Engineer: The target is a glycosyltransferase family 32 protein from Gammaproteobacteria, and the binder is a nanobody. Which part of the target's surface does it cover? I number both chains sequentially from their first residue.
Target sequence: MDRIPKIIHYCWFGNNEKPKSVLKYIQGWKEKLPDYRFIEWNESNFDIECCDYVSQAYKAKKFAFVADYARLKALYEHGGIYLDTDVEVVKSFNELIEKNCADLILGFEEKNWVCTSTIIAKKENPFIKYFLNLYLNKQFISNNGKNDTTTNVNIMTNLLMDFGLTQENKAQKIKFKNSTISVLEQQYFSPMDYINRIDNRTINTLTVHHYDISWGNKREFIIRFFKLFIVRVFGRKLAKKFWDIIRGNSEQNN
Starting nanobody: QVQLQESGGGLVQAGGSLRLSCAASGTISSRDIMGWYRQAPGKERELVASITRRGVTYYADSVKGRFTISRDNAKNTVYLQMNSLKPEDTAVYYCAVKEYSPSRGRFTDAYWGQGTQVTVSS

Folding the sequences together gives this model.
Amino acid sequence: MDRIPKIIHYCWFGNNEKPKSVLKYIQGWKEKLPDYRFIEWNESNFDIECCDYVSQAYKAKKFAFVADYARLKALYEHGGIYLDTDVEVVKSFNELIEKNCADLILGFEEKNWVCTSTIIAKKENPFIKYFLNLYLNKQFISNNGKNDTTTNVNIMTNLLMDFGLTQENKAQKIKFKNSTISVLEQQYFSPMDYINRIDNRTINTLTVHHYDISWGNKREFIIRFFKLFIVRVFGRKLAKKFWDIIRGNSEQNN
Amino acid sequence: QVQLQESGGGLVQAGGSLRLSCAASGTISSRDIMGWYRQAPGKERELVASITRRGVTYYADSVKGRFTISRDNAKNTVYLQMNSLKPEDTAVYYCAVKEYSPSRGRFTDAYWGQGTQVTVSS
Repeated sequence: MDRIPKIIHYCWFGNNEKPKSVLKYIQGWKEKLPDYRFIEWNESNFDIECCDYVSQAYKAKKFAFVADYARLKALYEHGGIYLDTDVEVVKSFNELIEKNCADLILGFEEKNWVCTSTIIAKKENPFIKYFLNLYLNKQFISNNGKNDTTTNVNIMTNLLMDFGLTQENKAQKIKFKNSTISVLEQQYFSPMDYINRIDNRTINTLTVHHYDISWGNKREFIIRFFKLFIVRVFGRKLAKKFWDIIRGNSEQNN
Repeated sequence: QVQLQESGGGLVQAGGSLRLSCAASGTISSRDIMGWYRQAPGKERELVASITRRGVTYYADSVKGRFTISRDNAKNTVYLQMNSLKPEDTAVYYCAVKEYSPSRGRFTDAYWGQGTQVTVSS
């Protein structure tokens, strides 16, 4: 019987010195998870030339997108738990993993997207393999020279909807091949109200994604808000055209 | 099978410099990562620096700006220039090579050298 191993994976690409906040989060993980092994993924142990998407993102110094692929690869090869480096661990995962029998455990974030800042998986999970396979032909730099800024959250959520997920904040189970995927309520892994920075943690909360790394450009925050509003008001087709105009006019942060 | 031979360790005063070399013999794939690790008494072995065949480097935070890793691919040799040495840098330094495995789609576990002592006196 394969279990979810007690391994925490995190990524730090670009070899910049870690900010004090990142070091504080990692130290907090070690205090809450003393029985876990920790693996940092970086240029010393991850193949940054593994595919066109990763190589192009790395060369463009868009390290968050390198991490988008690397987290999936690490979870596929080893199993365990992936954490973004701006995630706080409130309590151990042990009780959740013992009681939840799913092969892949996810949770909602705000606006009922599926978060990728905390991911719990068995080794060799078939849904993670399916997700990884999308990168085989994926390019980071398009024919017009612009970066593809589609996020892991976007891809994850859309893939799960293709297999029966509804974007409602309730516990759901998805079957993918011979494995089960559990998607938990927002309170479990990402209870932060990103727009208002209100921490809605409960007794059930295991992690809190603080958005510290992605928070540093108010312009990007405002654009994300308007994207959600525009989709809600005008539908996906018109919103897609609007987003393409905005994406073409602005560079994304690292 | 890859064999590694380190050289260049020794005793140096704080603020001084040392240059470590590691020559790799045997078959090394067209894609590899060479690097230096260190282990002080009672501590776990830790990464110091690494370099890919294409020259992409990684440094531990504790050595950034003081240490420089380089390699000569024709000689399969990796170098570590250690400047501004501190007593905290005292450790056995190990050369390591990770080869890319096409059949596994990832880097292998490291091949290790025997280690060379670096001692930084105050």

Analyst: Mostly a run of loops rich in acid. Target residues E43, S44, N45, F46, D47, I48 and E49 form the center, N15 sits at one edge, and E77 and H78 lie on a nearby helix. The strand residues I39 and W41 add some greasy surface. In the starting model, the nanobody's CDR1 residue R31 makes a salt bridge with D47, and its CDR2 residue R54 makes one with E49. CDR2 residue Y58 covers N15, N42, E43 and S44, while CDR3 residues Y100 and F107 rest against D47. All of this is computed: models generate the complexes, and the binding effects are predicted by scoring those interfaces, not measured at the bench.

Engineer: Start with CDR3. F107 lies against the target's D47. Is the F107V mutant a gain, a loss or neutral for binding?

Analyst: A predicted loss, so F107 stays in the working design. V107 has no lasting contact with the target, whereas F107 covers D47. New hydrogen bonds appear elsewhere, including R31 to the backbone of E49 and Y100 to the backbone of F46, but they don't seem to compensate. The likely reason is size: valine's short side chain leaves the D47 surface uncovered.

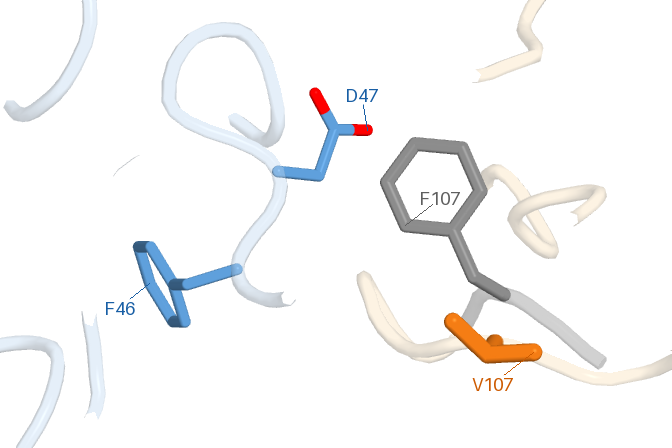
Close-up of F107V, with the old side chain in gray, the new one in orange, and target residues F46 and D47 in blue. The close-ups each come from a single predicted structure, whose polar contacts are dashed; the discussion ignores those that don't recur across predictions.

Engineer: Next, Y59 in CDR2, whose backbone hydrogen-bonds to the target's N15. What does Y59L probably do to target engagement?

Analyst: Probably weaker engagement, and the working design keeps Y59. The backbone bond to N15 survives, since it doesn't depend on the side chain. The visible damage is next door: Y58 loses its packing on N15 and its hydrogen bonds to E40 and N42. A new salt bridge from the binder's D61 to the target's K18 doesn't appear to make up for that. Perhaps leucine, lacking tyrosine's aromatic ring, supports the neighboring Y58 less well.

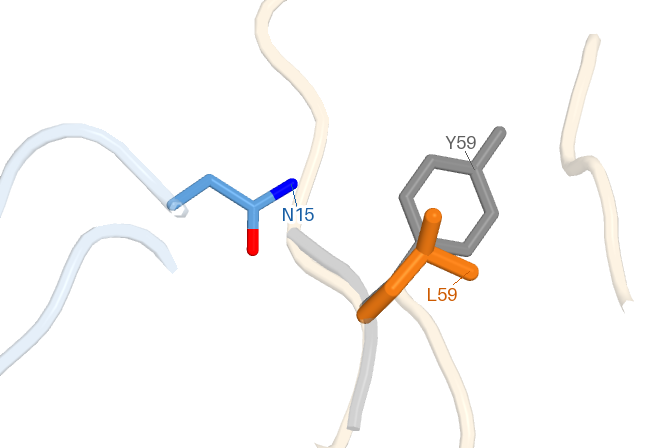
Close-up of Y59L beside target residue N15.

Engineer: Now three CDR2 substitutions together, S50D/R54K/Y59W. S50 touches the target's S44, and R54 pairs with E49. Would this mutant bind any differently from the working design?

Analyst: Yes, far more weakly, according to the prediction, so none of the three is kept. The model finds no dependable placement for the mutant, which means its new contacts can't be read. R54K at least preserves the positive charge opposite E49. D50 is bulkier than serine where the binder sits close to S44, which may be part of the trouble, but the blame can't be divided among three simultaneous changes.

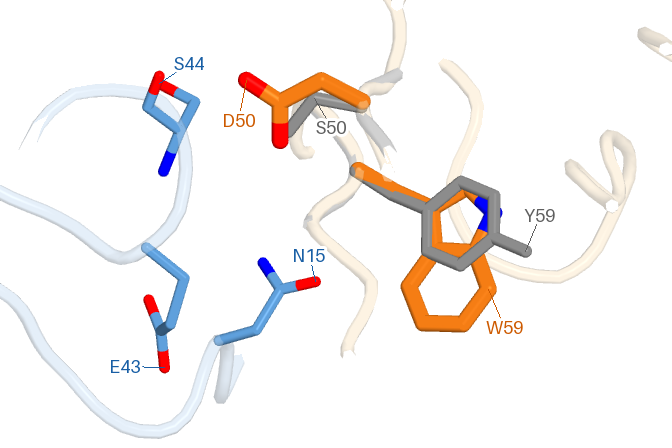
Close-up of S50D and Y59W, with the mutant laid onto the earlier design's pose and target residues N15, E43 and S44 drawn.

Engineer: Then take position 50 alone. S50N is larger than serine but carries no charge. Gain, loss or neutral?

Analyst: Loss, and a large one by prediction; S50 remains. Again the modelled complex has no trustworthy arrangement. Because this is a single substitution, it shows that position 50 is sensitive even without an added charge. The simplest inference is that there is little room beside S44 for anything larger than serine.

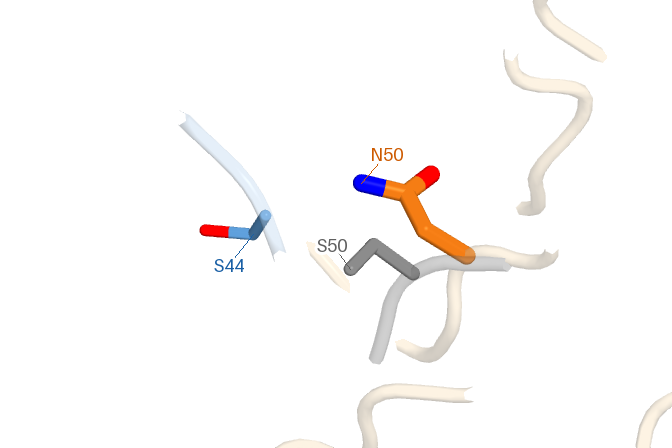
Close-up of S50N beside target residue S44.

Engineer: Back to CDR3 position 107, this time with leucine. What is the probable consequence of F107L?

Analyst: Probably stronger engagement, and L107 enters the working design. F107 rests on D47 alone, while L107 spreads across N45, F46 and D47. Leucine is smaller than phenylalanine but reaches further than valine, so a medium-sized greasy side chain plausibly suits this stretch of loop.

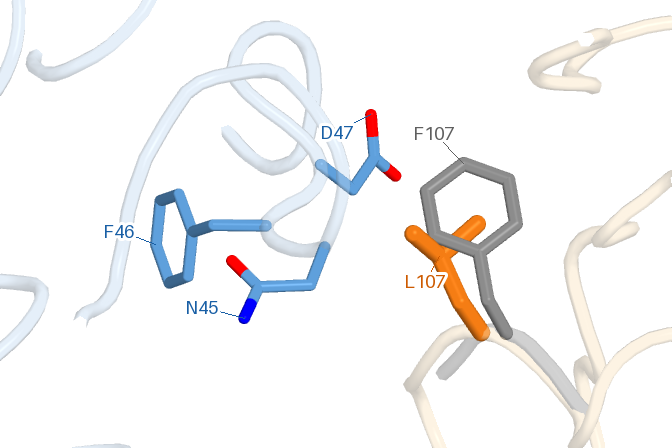
Close-up of F107L with target residues N45, F46 and D47.

Engineer: With L107 in place, consider I33Y/T52S/P102R. I33 in CDR1 touches the target's S44, T52 in CDR2 only grazes E43, and P102 in CDR3 has no lasting contact. Does this mutant bind differently?

Analyst: Yes, much more weakly, by prediction, and the working design is unchanged. The predicted complex is too uncertain to give contacts for Y33, S52 or R102. Tyrosine is larger and more polar than the isoleucine it replaces near S44, which could upset this arrangement, but the combination doesn't show which substitution matters.

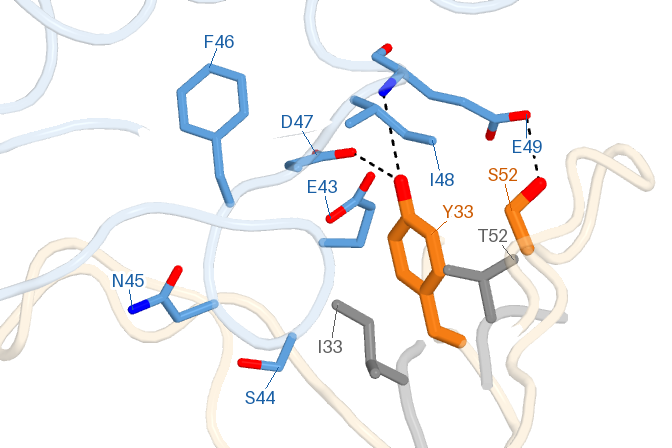
Close-up of I33Y and T52S with target residues E43 to E49.

Engineer: What about I33H/R106Y/L107Y? R106, in CDR3, lies against the target's E77. Gain, loss or neutral?

Analyst: A large predicted loss, so all three are set aside. No reliable pose emerges. R106Y gives up a positive charge next to the acidic E77, and L107Y replaces the leucine that covers N45, F46 and D47. Either could hurt, as could H33; the mutant doesn't separate them.

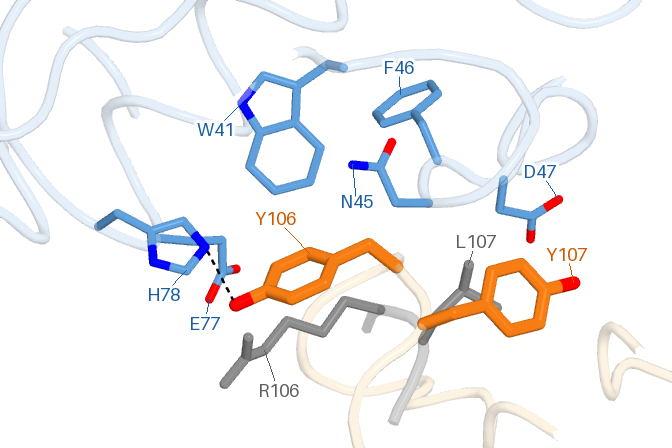
Close-up of R106Y and L107Y with target residues W41, N45, F46, D47, E77 and H78.

Engineer: Isolate position 33, then. What does I33Y do by itself?

Analyst: Probably much weaker engagement, and I33 stays. The model can't place this mutant with confidence either. In the current pose, then, tyrosine at 33 is predicted to be harmful without any partner, perhaps because it is too bulky for the space I33 occupies beside S44.

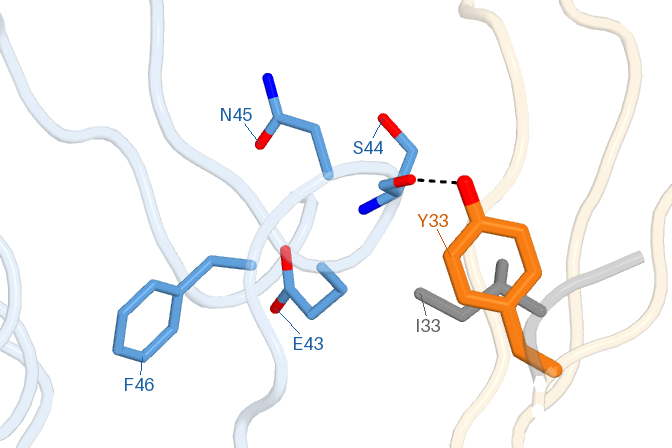
Close-up of I33Y with target residues E43, S44, N45 and F46.

Engineer: Suppose I33Y comes with two CDR3 substitutions, R106M and D109A. D109 has no lasting contact with the target. Is binding any different from the working design?

Analyst: Yes, stronger, the prediction says, and all three substitutions are carried forward. The nanobody shifts on the target. Y33 now hydrogen-bonds to D47 and to the backbone of I48, and also packs on D47. M106 leaves E77 and settles against I39, W41 and N45, where a greasy side chain plausibly fits better than a charged one. The shift costs R31 its salt bridge with D47 and S50 its contact with S44. Since I33Y alone is predicted to fail, its success here depends on R106M, D109A or both. A109 still touches nothing, so its share is unknown.

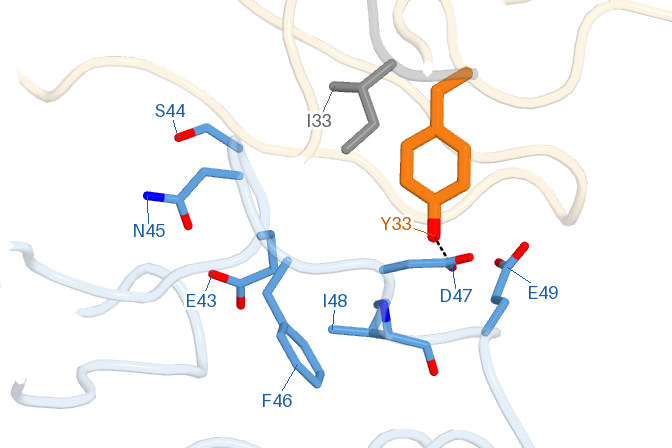
Close-up of I33Y, from the mutant that also carries R106M and D109A, with target residues E43 to E49.

Engineer: In this new pose, T52 packs on the target's I48 and E49 and hydrogen-bonds to E49. Gain, loss or neutral for T52S?

Analyst: A predicted gain, so S52 joins the working design. S52 keeps the hydrogen bond to E49 but gives up the packing. Elsewhere, R31 regains its salt bridge with D47 and the framework residue L47 returns to S44, though R54 loses a hydrogen bond to S55. Serine is smaller than threonine, which may let the nanobody sit a little better while keeping the polar contact.

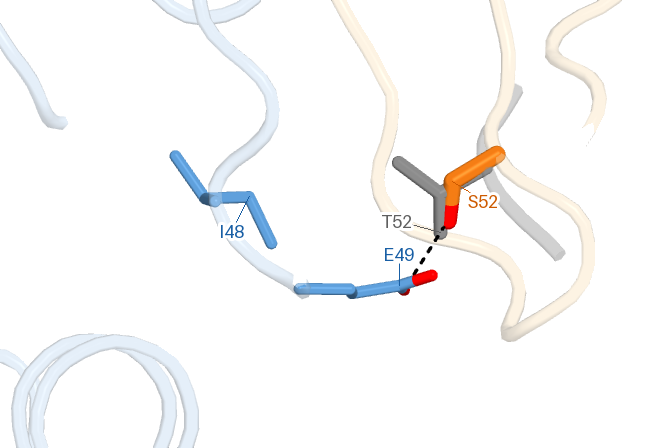
Close-up of T52S with target residues I48 and E49.

Engineer: Y33 now uses both its ring and its polar group. What is the likely consequence of Y33F?

Analyst: Probably weaker engagement, and Y33 is retained. F33 still packs on D47 but loses the hydrogen bonds to D47 and to the backbone of I48. This single substitution removes only the hydroxyl, so the inference is fairly direct: in this pose the ring alone is not enough.

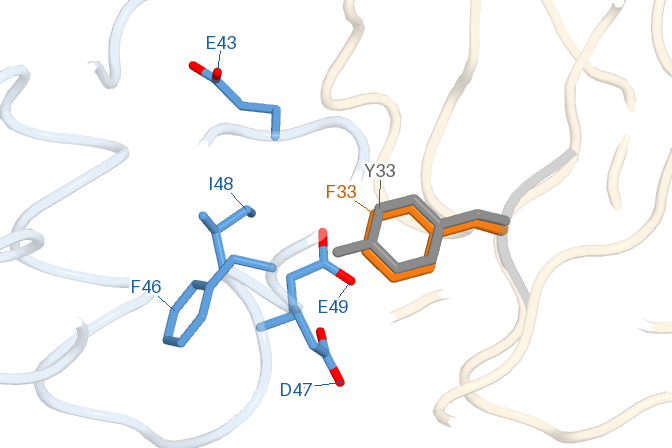
Close-up of Y33F with target residues E43, F46, D47, I48 and E49.

Engineer: Now S52L/K98R/L107M. K98, in CDR3, hydrogen-bonds to the backbone of the target's S44. Would the mutant bind differently?

Analyst: Yes, far more weakly, by prediction, and the working design stands. The model loses a dependable pose. Leucine's side chain cannot replace the hydrogen bond from S52 to E49, which is one plausible cost. K98R keeps its charge and L107M stays greasy, yet neither can be cleared or blamed from this combination.

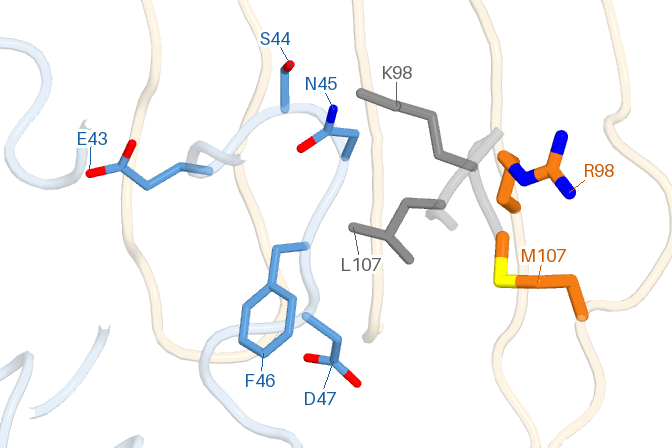
Close-up of L107M and K98R, with the mutant laid onto the earlier design's pose and target residues E43 to D47 drawn.

Engineer: And Y33S/S52I/R54S, which alters three residues facing D47, I48 and E49?

Analyst: Loss, and again a large predicted one; nothing is carried forward. S33 merely brushes S44, so the contacts with D47 and I48 vanish, probably because serine is too small to reach them. I52 packs on I48 and E49 but drops the hydrogen bond, while S54 hydrogen-bonds to E49 in place of arginine's packing. Y100 also loses its hydrogen bond to E77. The three effects can't be weighed separately.

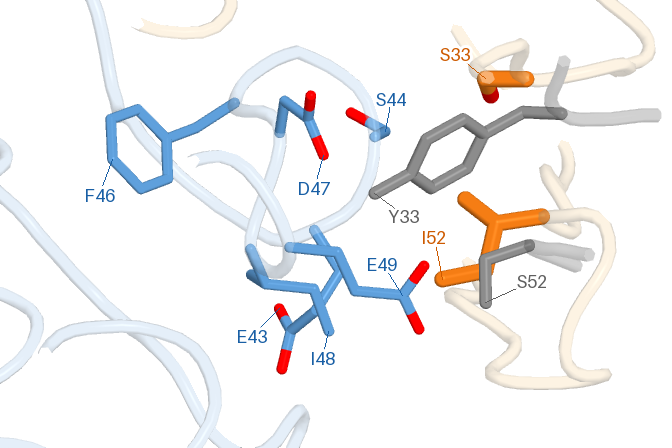
Close-up of Y33S and S52I with target residues E43, S44, F46, D47, I48 and E49.

Engineer: Consider S29F/D32N/R104A. S29 and D32 are in CDR1 without lasting target contacts, and R104 in CDR3 only skims H78. What is the probable effect?

Analyst: Probably stronger engagement, and all three enter the working design. F29 and N32 still make no lasting contact, and A104 is as marginal as R104. The changes appear elsewhere: R53 gains a salt bridge with D47 and a backbone hydrogen bond to E49, and S50 meets S44 again, while R31 loses its salt bridge with D47. The contacts don't show which substitution brings this about.

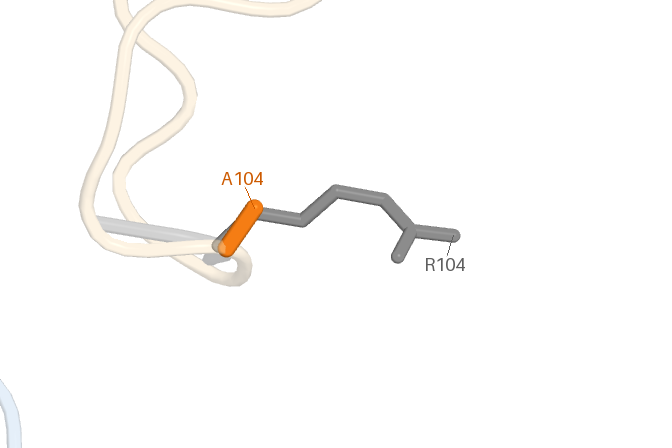
Close-up of R104A, with no target residue near enough to be drawn.

Engineer: Where does the design stand now, and what does this target want from a binder?

Analyst: This mutant is the overall best, with predicted binding far stronger than the starting nanobody's.
Final nanobody: QVQLQESGGGLVQAGGSLRLSCAASGTIFSRNYMGWYRQAPGKERELVASISRRGVTYYADSVKGRFTISRDNAKNTVYLQMNSLKPEDTAVYYCAVKEYSPSAGMLTAAYWGQGTQVTVSS

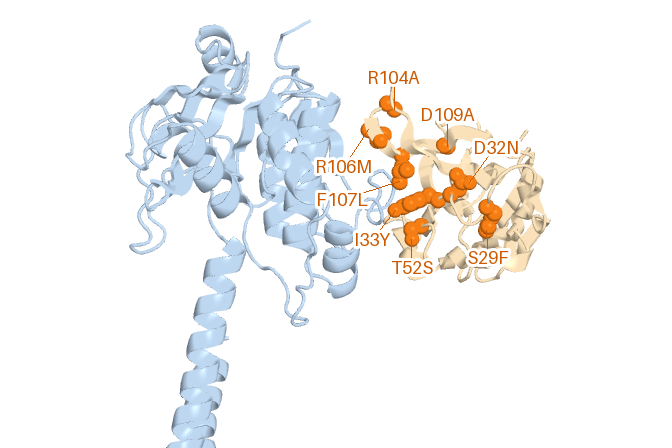
The whole final complex, with the target in pale blue, the binder in pale orange, and side chains that differ from the start as orange spheres.

Analyst: The predictions favor a binder that matches the acidic loop with polar and basic groups and covers the neighboring greasy patches. At position 33, they favor tyrosine, with its hydroxyl, against D47 and I48, but only in the shifted pose. Position 50 should stay small, as serine. Position 52 favors a small polar residue that bonds to E49; the larger greasy replacements fail, though only in combinations. R53 and R54 supply positive charge near D47 and E49, but R53 is never varied and R54 never alone. Y58 covers N15 to S44, and Y59 is better left as tyrosine than changed to leucine. Leucine suits 107, where valine is too short and phenylalanine is less favored; tyrosine and methionine appear only in failing combinations. Methionine at 106 fits I39 and W41, although its benefit isn't isolated. Above all, avoid bulk at position 50, and don't judge position 33 apart from its partners.